# A minibinder against a CheX-like domain from Pseudothermotoga

A glutamate on one of the target's helices marked the binding site, placing a negative charge right beside a patch of leucine and methionine side chains. The target was a chemotaxis phosphatase CheX-like domain-containing protein from Pseudothermotoga, and the starting design was a helical minibinder of 87 residues. All structures and outcomes here came from a structural model and are plausible predictions that have not been checked by experiment.

Target sequence: MIDELANIAKQVLVSMNVQVSGVRLSKDSLHLVNSPLCVVIGLVNKKGEEKGILGFEFSEAFAKYALNCLMPGYNVDMLSEIGLSALLELANMTCGNMLTRISPDAVTTPPTAVFGKNAKMLLNTAPCYRMIFDTPSSSLVVSLSVT

Starting binder sequence: MDEGRVFFLARVWARLLARGFFEEAAELAEALYEELEKTDDPEVAELIEEFLAKFDNFEEDDDDSEDKEEFYQDVPKFSEKFLRRNR

The two are predicted to dock like this:
Amino acid sequence: MIDELANIAKQVLVSMNVQVSGVRLSKDSLHLVNSPLCVVIGLVNKKGEEKGILGFEFSEAFAKYALNCLMPGYNVDMLSEIGLSALLELANMTCGNMLTRISPDAVTTPPTAVFGKNAKMLLNTAPCYRMIFDTPSSSLVVSLSVT
Amino acid sequence: MDEGRVFFLARVWARLLARGFFEEAAELAEALYEELEKTDDPEVAELIEEFLAKFDNFEEDDDDSEDKEEFYQDVPKFSEKFLRRNR
Repeated sequence: MIDELANIAKQVLVSMNVQVSGVRLSKDSLHLVNSPLCVVIGLVNKKGEEKGILGFEFSEAFAKYALNCLMPGYNVDMLSEIGLSALLELANMTCGNMLTRISPDAVTTPPTAVFGKNAKMLLNTAPCYRMIFDTPSSSLVVSLSVT
Repeated sequence: MDEGRVFFLARVWARLLARGFFEEAAELAEALYEELEKTDDPEVAELIEEFLAKFDNFEEDDDDSEDKEEFYQDVPKFSEKFLRRNR
């Protein structure tokens, strides 16, 4: 399952002209997110019961690279309203494509962005699966914690 | 630029408009105008022109919030239909 989710996420990135040279998978009992921008999307079923959390870790290098892929030549700042909105939508799009494979009856919460120099986020369920997508400019890390 | 990326940018644009970031929305519209000049795909061109027309009408109707709400609700429906055509 996690391999299939990683392939779906890779296809979304490639469709946005993000080159993906490698995909690495890991499993962790606890994951502390430590990046300048994190995007969190909750996964709930139609009854409102929590099914998981999907987290996106945007390093500065990856975010700049991805924004140039999305809007070539515009040099968009990752913390501008354009940059934040684009990265939030990339995360939302990735999550939506993975969703039916995670749980057929799941829906997503609106994405939540956490940013700042020292902002940290703890994904609170075990196991936490990490998908690492290598690109020409750093890596995108996508973490999935299923309940 | 393919149709999937046009849809992505339109959703970013709609998000900016919904939050009142009109200068930022205008900057994104410039990116769509550039893609319109570059594309040789008539379906991509038509999609770009449709979104740009909605943006122009949105700005002309600044004092009518119901038109803005209809615009935001149309973007997801239009994009879903369009993505299905390209499967």

That glutamate was target E89, and the patch comprised M16, L70, A86, L90 and M93. Binder helix 1 lay across both, while helix 2 ran past target I82, M71 and Y74. Each variant was compared with the baseline, the best design up to that point. All mutations were in the binder.

## Helix 1 and the nonpolar patch

The first variant carried F8->L. In helix 1, F8 had rested against target M16, L70, A86, E89, L90 and M93. Predicted binding improved, and this variant became the baseline. L8 reached the same residues, while binder R5 gained a backbone hydrogen bond with target S15 and a contact with L70. Binder R15 lost touch with target S85, and binder L16 with I82. The smaller leucine may have let the start of the helix settle closer while still covering the patch.

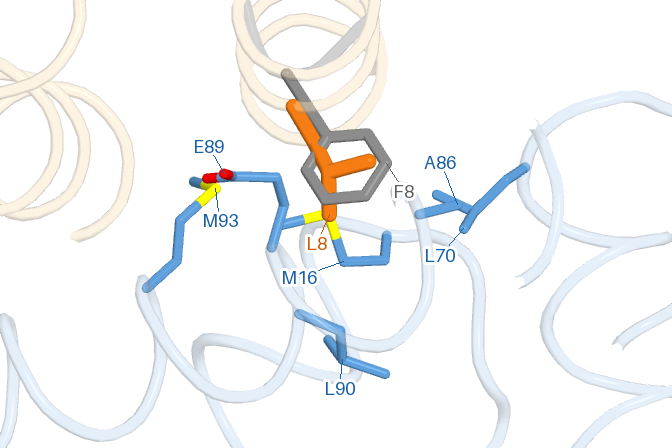
F8->L is shown with target M16, L70, A86, E89, L90 and M93, with the old side chain in gray, the new one in orange and the target residues in blue. Dashes in these pictures mark polar contacts in a single prediction; a bond that most other predictions lack is treated as absent in the text.

Farther along helix 1, L16->D replaced a leucine that lay against target E81. Predicted binding was reduced, and the leucine was kept. D16 put a negative charge close to that of E81, so repulsion was the likely cause.

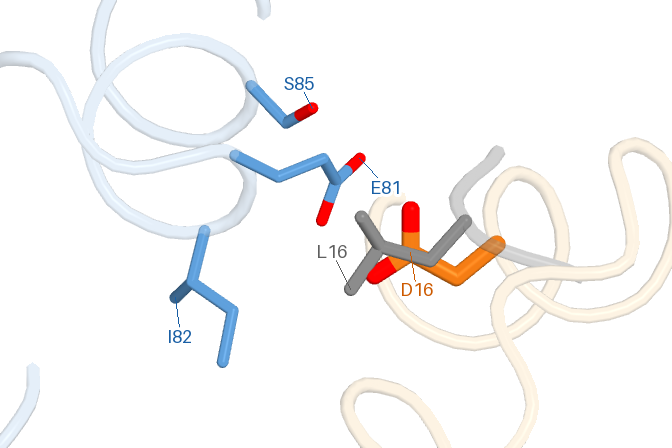
L16->D is shown with target E81, I82 and S85.

The next variant combined D2->N, R11->L and A31->V. D2, in the opening loop, had formed a hydrogen bond with target N17, R11 in helix 1 a salt bridge with E89, and A31 in helix 2 a contact with Y74. Predicted binding was essentially unchanged, and none of these was carried forward. N2 kept the hydrogen bond and also touched target S15, V31 stayed against Y74, and L11 touched E89 without the salt bridge. Gains and losses may have cancelled.

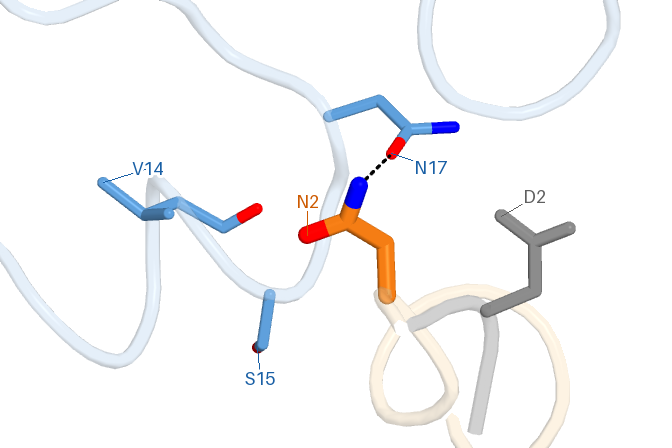
D2->N is shown with target V14, S15 and N17.

L8->M and L9->K, in helix 1, were tested with E80->D, in helix 5. L8 had covered the nonpolar patch, L9 had touched target M71, and E80 had no lasting contact with the target. This combination reduced predicted binding and was set aside. M8 no longer reached target A86 or L90, K9 touched L70 in place of M71, and D80 remained away from the target. Poorer coverage of the patch or a charge beside nonpolar residues could each have been responsible.

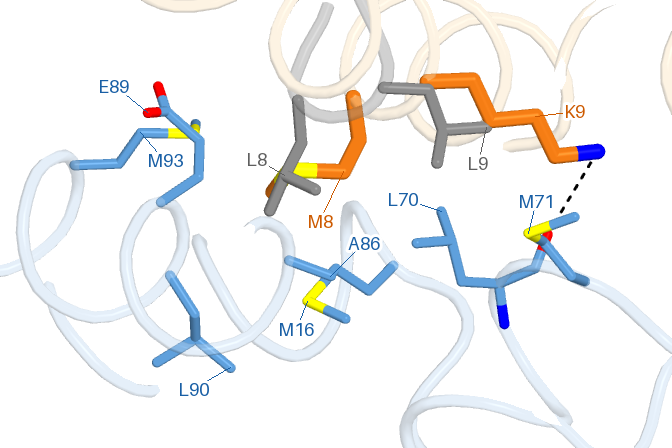
L8->M and L9->K are shown with target M16, L70, M71, A86, E89, L90 and M93.

Another variant brought together E3->M and V12->T, in helix 1, and F21->L, in the following loop. E3 had no persistent partner, V12 had lain against target S85, A86 and E89, and F21 against E81. The result was improved predicted binding, and all three mutations entered the baseline. M3 still had no partner, T12 kept S85 and A86 but not E89, and L21 stayed on E81. Binder R5 gained a contact with target M16 and a hydrogen bond to the C69 backbone, and L9 reached L70, although L8 lost A86. A slight reseating of helix 1 may have helped, but no single mutation could be credited.

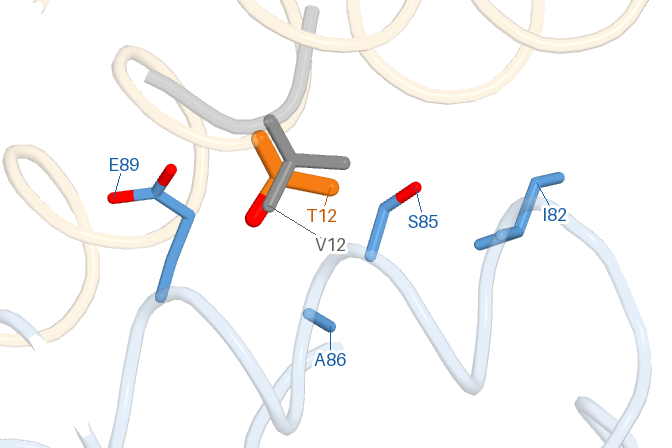
V12->T is shown with target I82, S85, A86 and E89.

## The polar rim of the site

R15->P, in helix 1, was combined with E27->R and E34->D, in helix 2. R15 had touched target S85 and formed a salt bridge with E89, E27 had lain against I82, and E34 had formed a hydrogen bond with Y74. Predicted binding was greatly reduced, and the baseline stood. The model could not place this binder reliably, so its new contacts were unknown. Proline disrupts helices and cannot form a salt bridge, making it a plausible cause, though the other mutations may have contributed.

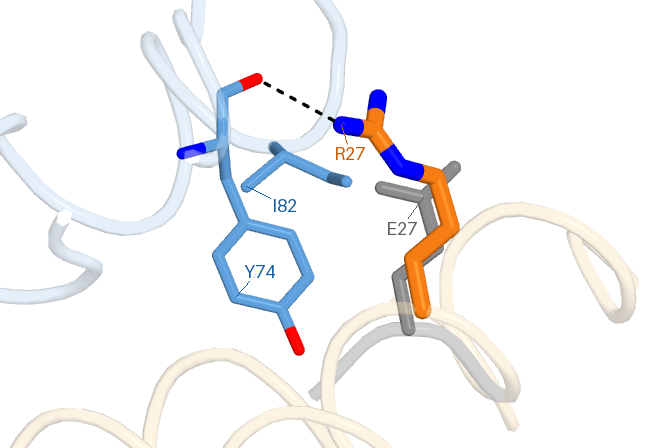
E27->R is shown with target Y74 and I82.

In binder helix 4, Y72->V removed a tyrosine that had touched target E89. This left predicted binding about the same, and it was not adopted. V72 made no stable contact, binder L83 lost target N97, and binder A31 gained M71. The tyrosine's contact appeared to be dispensable in this baseline.

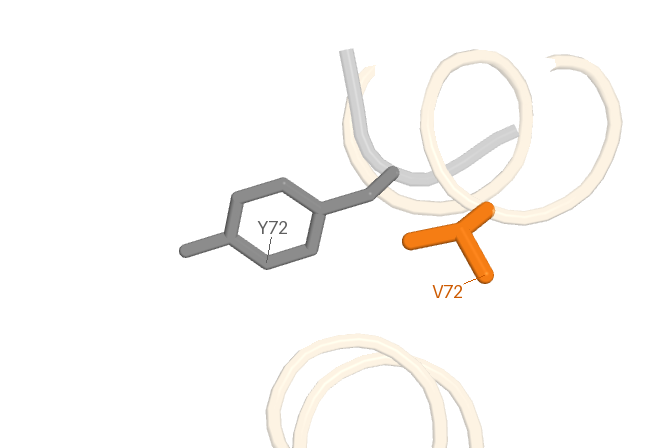
Y72->V is shown with the old binder laid onto the new pose, with no target residue close enough to be drawn.

R11->K exchanged the arginine that formed a salt bridge with target E89 for another positive residue. With lysine, predicted binding was reduced, so R11 was retained. K11 still touched E89 but did not form the bridge. Charge alone seemed insufficient, perhaps because arginine's longer reach and broad guanidinium group suited the position of the carboxylate.

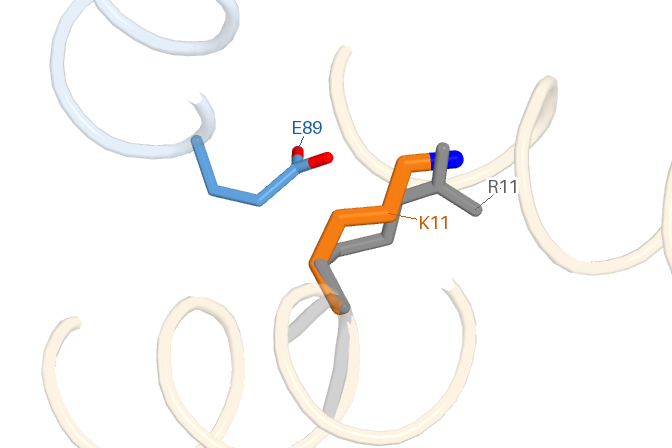
R11->K is shown with target E89.

E30->M altered a helix 2 residue that had only grazed target Y74. Predicted binding was reduced, and the mutation was dropped. M30 came no further into contact, and the changes elsewhere were mixed: binder L8 and A31 gained contacts, while L9, R15 and L16 lost some. The contacts gave no clear explanation.

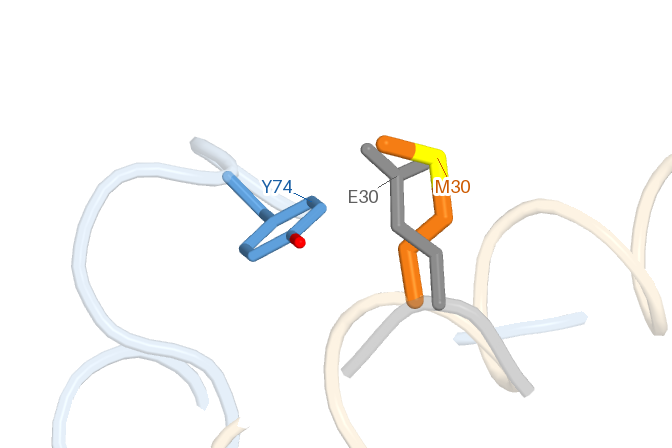
E30->M is shown with target Y74.

Helix 1 then received R5->E, F7->W and R15->N together. R5 had touched target M16 and L70 and formed hydrogen bonds with the backbone of S15, C69 and L70. F7 had brushed M93, and R15 had touched S85 and paired with E89. A large reduction in predicted binding followed, and the variant was discarded. E5 kept the nonpolar contacts but none of the hydrogen bonds, as a carboxylate cannot donate to backbone carbonyls the way arginine can. N15 formed a hydrogen bond with target S85 but lost E89, and W7 remained marginal. The loss of the arginines was the likeliest reason, although their effects were not separated.

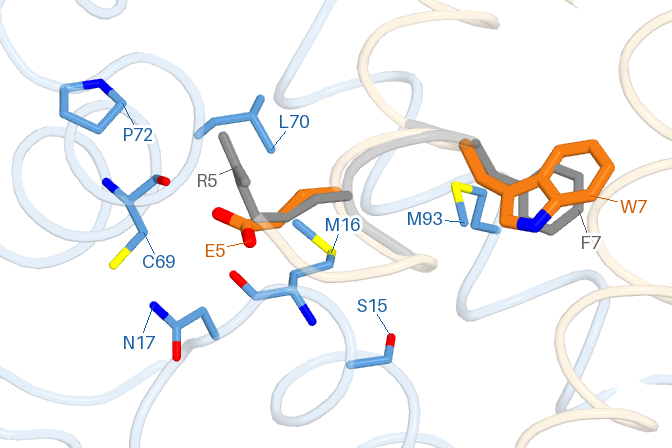
R5->E and F7->W are shown with target S15, M16, N17, C69, L70, P72 and M93.

E80->D was next tested alone, at a helix 5 position that now had a faint contact with target N97. Predicted binding was effectively unchanged, and the baseline kept E80. D80 was just as peripheral. This suggested that the earlier loss with L8->M and L9->K had come from one or both of those mutations.

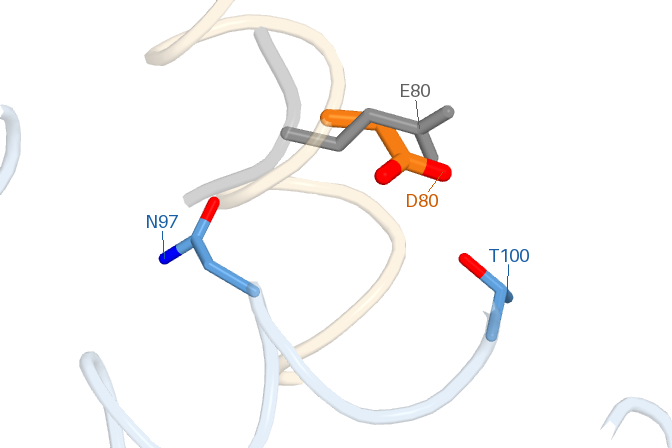
E80->D is shown with target N97 and T100.

## Helix 2 and the glutamate contacts

E27->I replaced a helix 2 glutamate that lay against target I82. It improved predicted binding and was carried into the baseline. I27 touched both I82 and Y74, and a branched nonpolar side chain probably suited these neighbours better than a carboxylate. In helix 1, G4 gained a backbone hydrogen bond with target S15 and L8 regained A86, while L9 lost L70, and R15 and L16 lost S85.

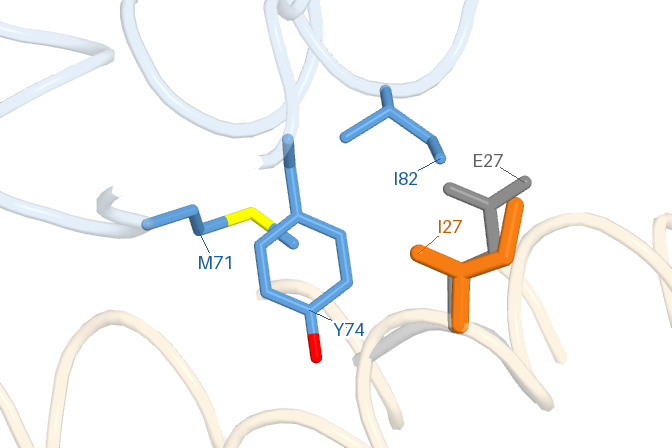
E27->I is shown with target M71, Y74 and I82.

R11->L was then made on its own, at the arginine paired with target E89. The variant showed reduced predicted binding and was not kept. L11 touched E89 without a salt bridge, binder Y72 lost a hydrogen bond to E89, and L8 lost A86 and M93. New contacts from L9, R15 and L16 apparently did not compensate. As with lysine, losing the bridge probably mattered. When this mutation was tolerated earlier, the accompanying D2->N and A31->V, or the different baseline, may have masked its cost.

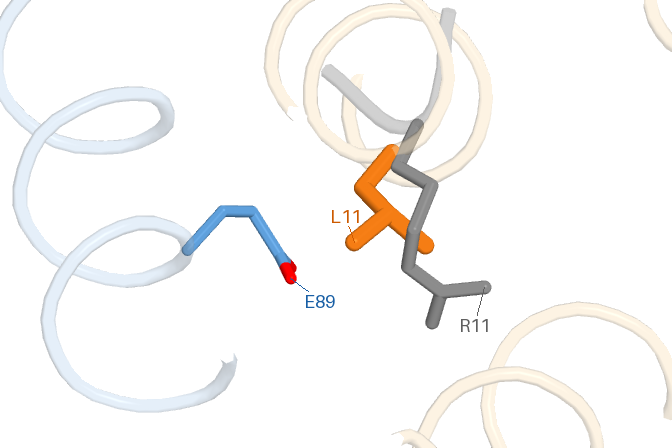
R11->L is shown with target E89.

E24->F changed the other helix 2 glutamate that touched target I82. Here predicted binding was sharply reduced, and E24 stayed. F24 touched both I82 and E81, but binder Y72 lost its hydrogen bond to E89 and binder F78 lost M93. The bulky ring beside an acidic residue may have shifted the binder, though the contacts did not fully account for so large an effect.

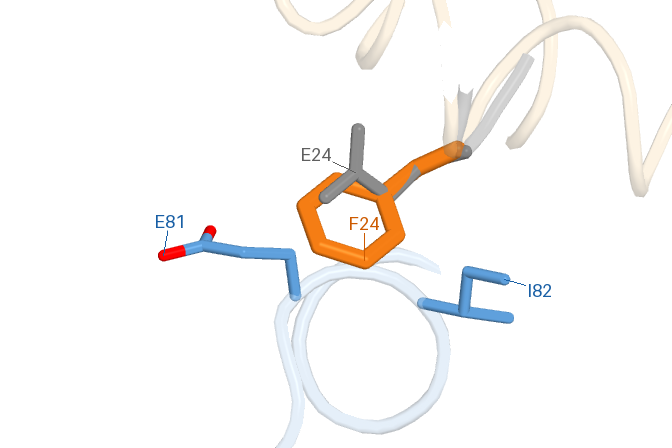
E24->F is shown with target E81 and I82.

A further variant combined R11->H, A31->Y and F78->T. R11 had bridged to target E89, and A31 had touched Y74 and formed a hydrogen bond to it through the binder backbone. F78, in the loop before helix 5, had lain against target S15, M93 and N97. Together the mutations greatly reduced predicted binding, and none was retained. H11 hardly reached E89, T78 lost its hold on the target, and Y31 touched M71 and Y74 without the hydrogen bond. Binder R5 also lost its bond to C69, and Y72 its bond to E89. Weakening several parts of the interface at once was the probable cause.

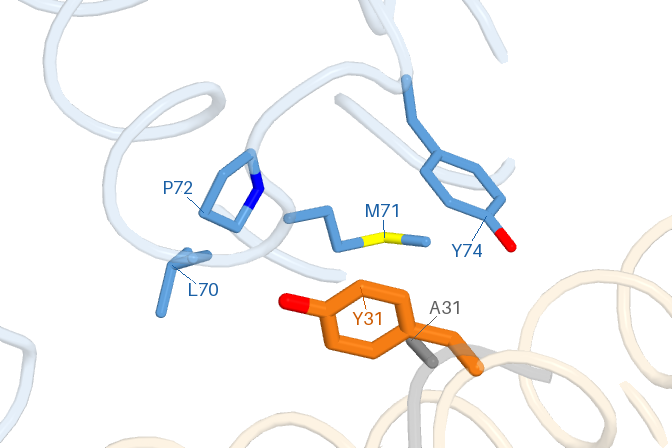
A31->Y is shown with target L70, M71, P72 and Y74.

F7->W, in helix 1, was then paired with L28->V and A31->V, in helix 2. F7 had brushed target M93, L28 had lain against M71 and I82, and A31 had made its contact and hydrogen bond with Y74. Predicted binding was improved, and this variant became the baseline. W7 stayed marginal, V28 only skimmed M71 and I82, and V31 touched both M71 and Y74 without the hydrogen bond. Less bulk at position 28 and more at 31 may have fitted helix 2 better around M71. This remained uncertain, since none of these mutations was tested alone.

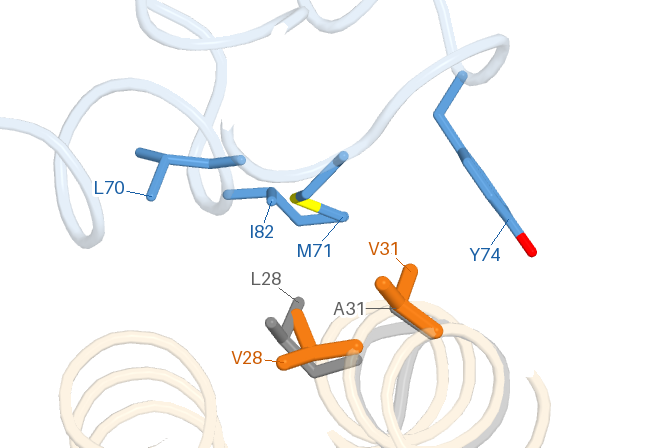
A31->V and L28->V are shown with target L70, M71, Y74 and I82.

## The resulting interface

That last variant was the best overall, carrying E3->M, F7->W, F8->L, V12->T, F21->L, E27->I, L28->V and A31->V. Its predicted binding was greatly improved over the start, and its interface was modelled with confidence.

Final binder sequence: MDMGRVWLLARTWARLLARGLFEEAAIVAEVLYEELEKTDDPEVAELIEEFLAKFDNFEEDDDDSEDKEEFYQDVPKFSEKFLRRNR

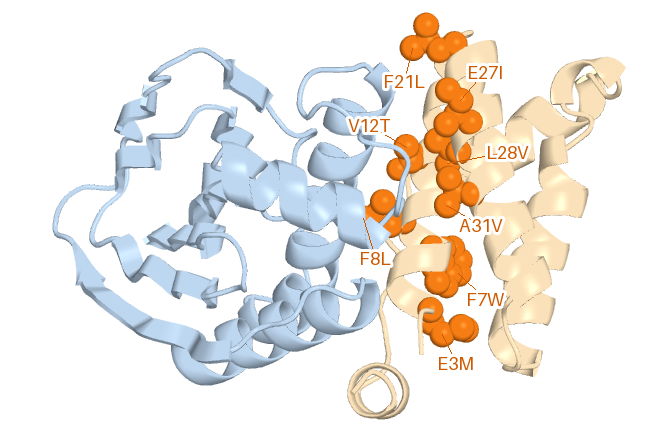
The whole final complex is shown with the target in pale blue, the binder in pale orange and the side chains that differ from the start as orange spheres.

## What the target wants from a binder

The predictions favored a nonpolar centre surrounded by well-placed polar groups. Leucine at binder position 8 suited the patch around target M16, L70, L90 and M93 better than phenylalanine, with L9 alongside on M71. Arginine was favored at position 11, where it paired with target E89. The best design also kept R15 for E89, R19 for E81 and R5 for the backbone of C69 and L70, though these arginines were never changed in isolation.

On helix 2, the predictions favored isoleucine at position 27, against target Y74 and I82. Valines at 28 and 31 were part of the best combination, and E34 kept its hydrogen bond to Y74. Binder residues 75 to 78 covered target N92, M93, G96 and N97, with F78 supplying an aromatic contact, while positions 72 and 80 tolerated the substitutions tried.

The predictions disfavored a negative charge at position 16 beside target E81, lysine or leucine alone in place of R11 and, less certainly, proline within helix 1. Nonpolar replacements for glutamate depended on position: isoleucine at 27 improved predicted binding, whereas methionine at 30 reduced it and phenylalanine at 24 reduced it greatly.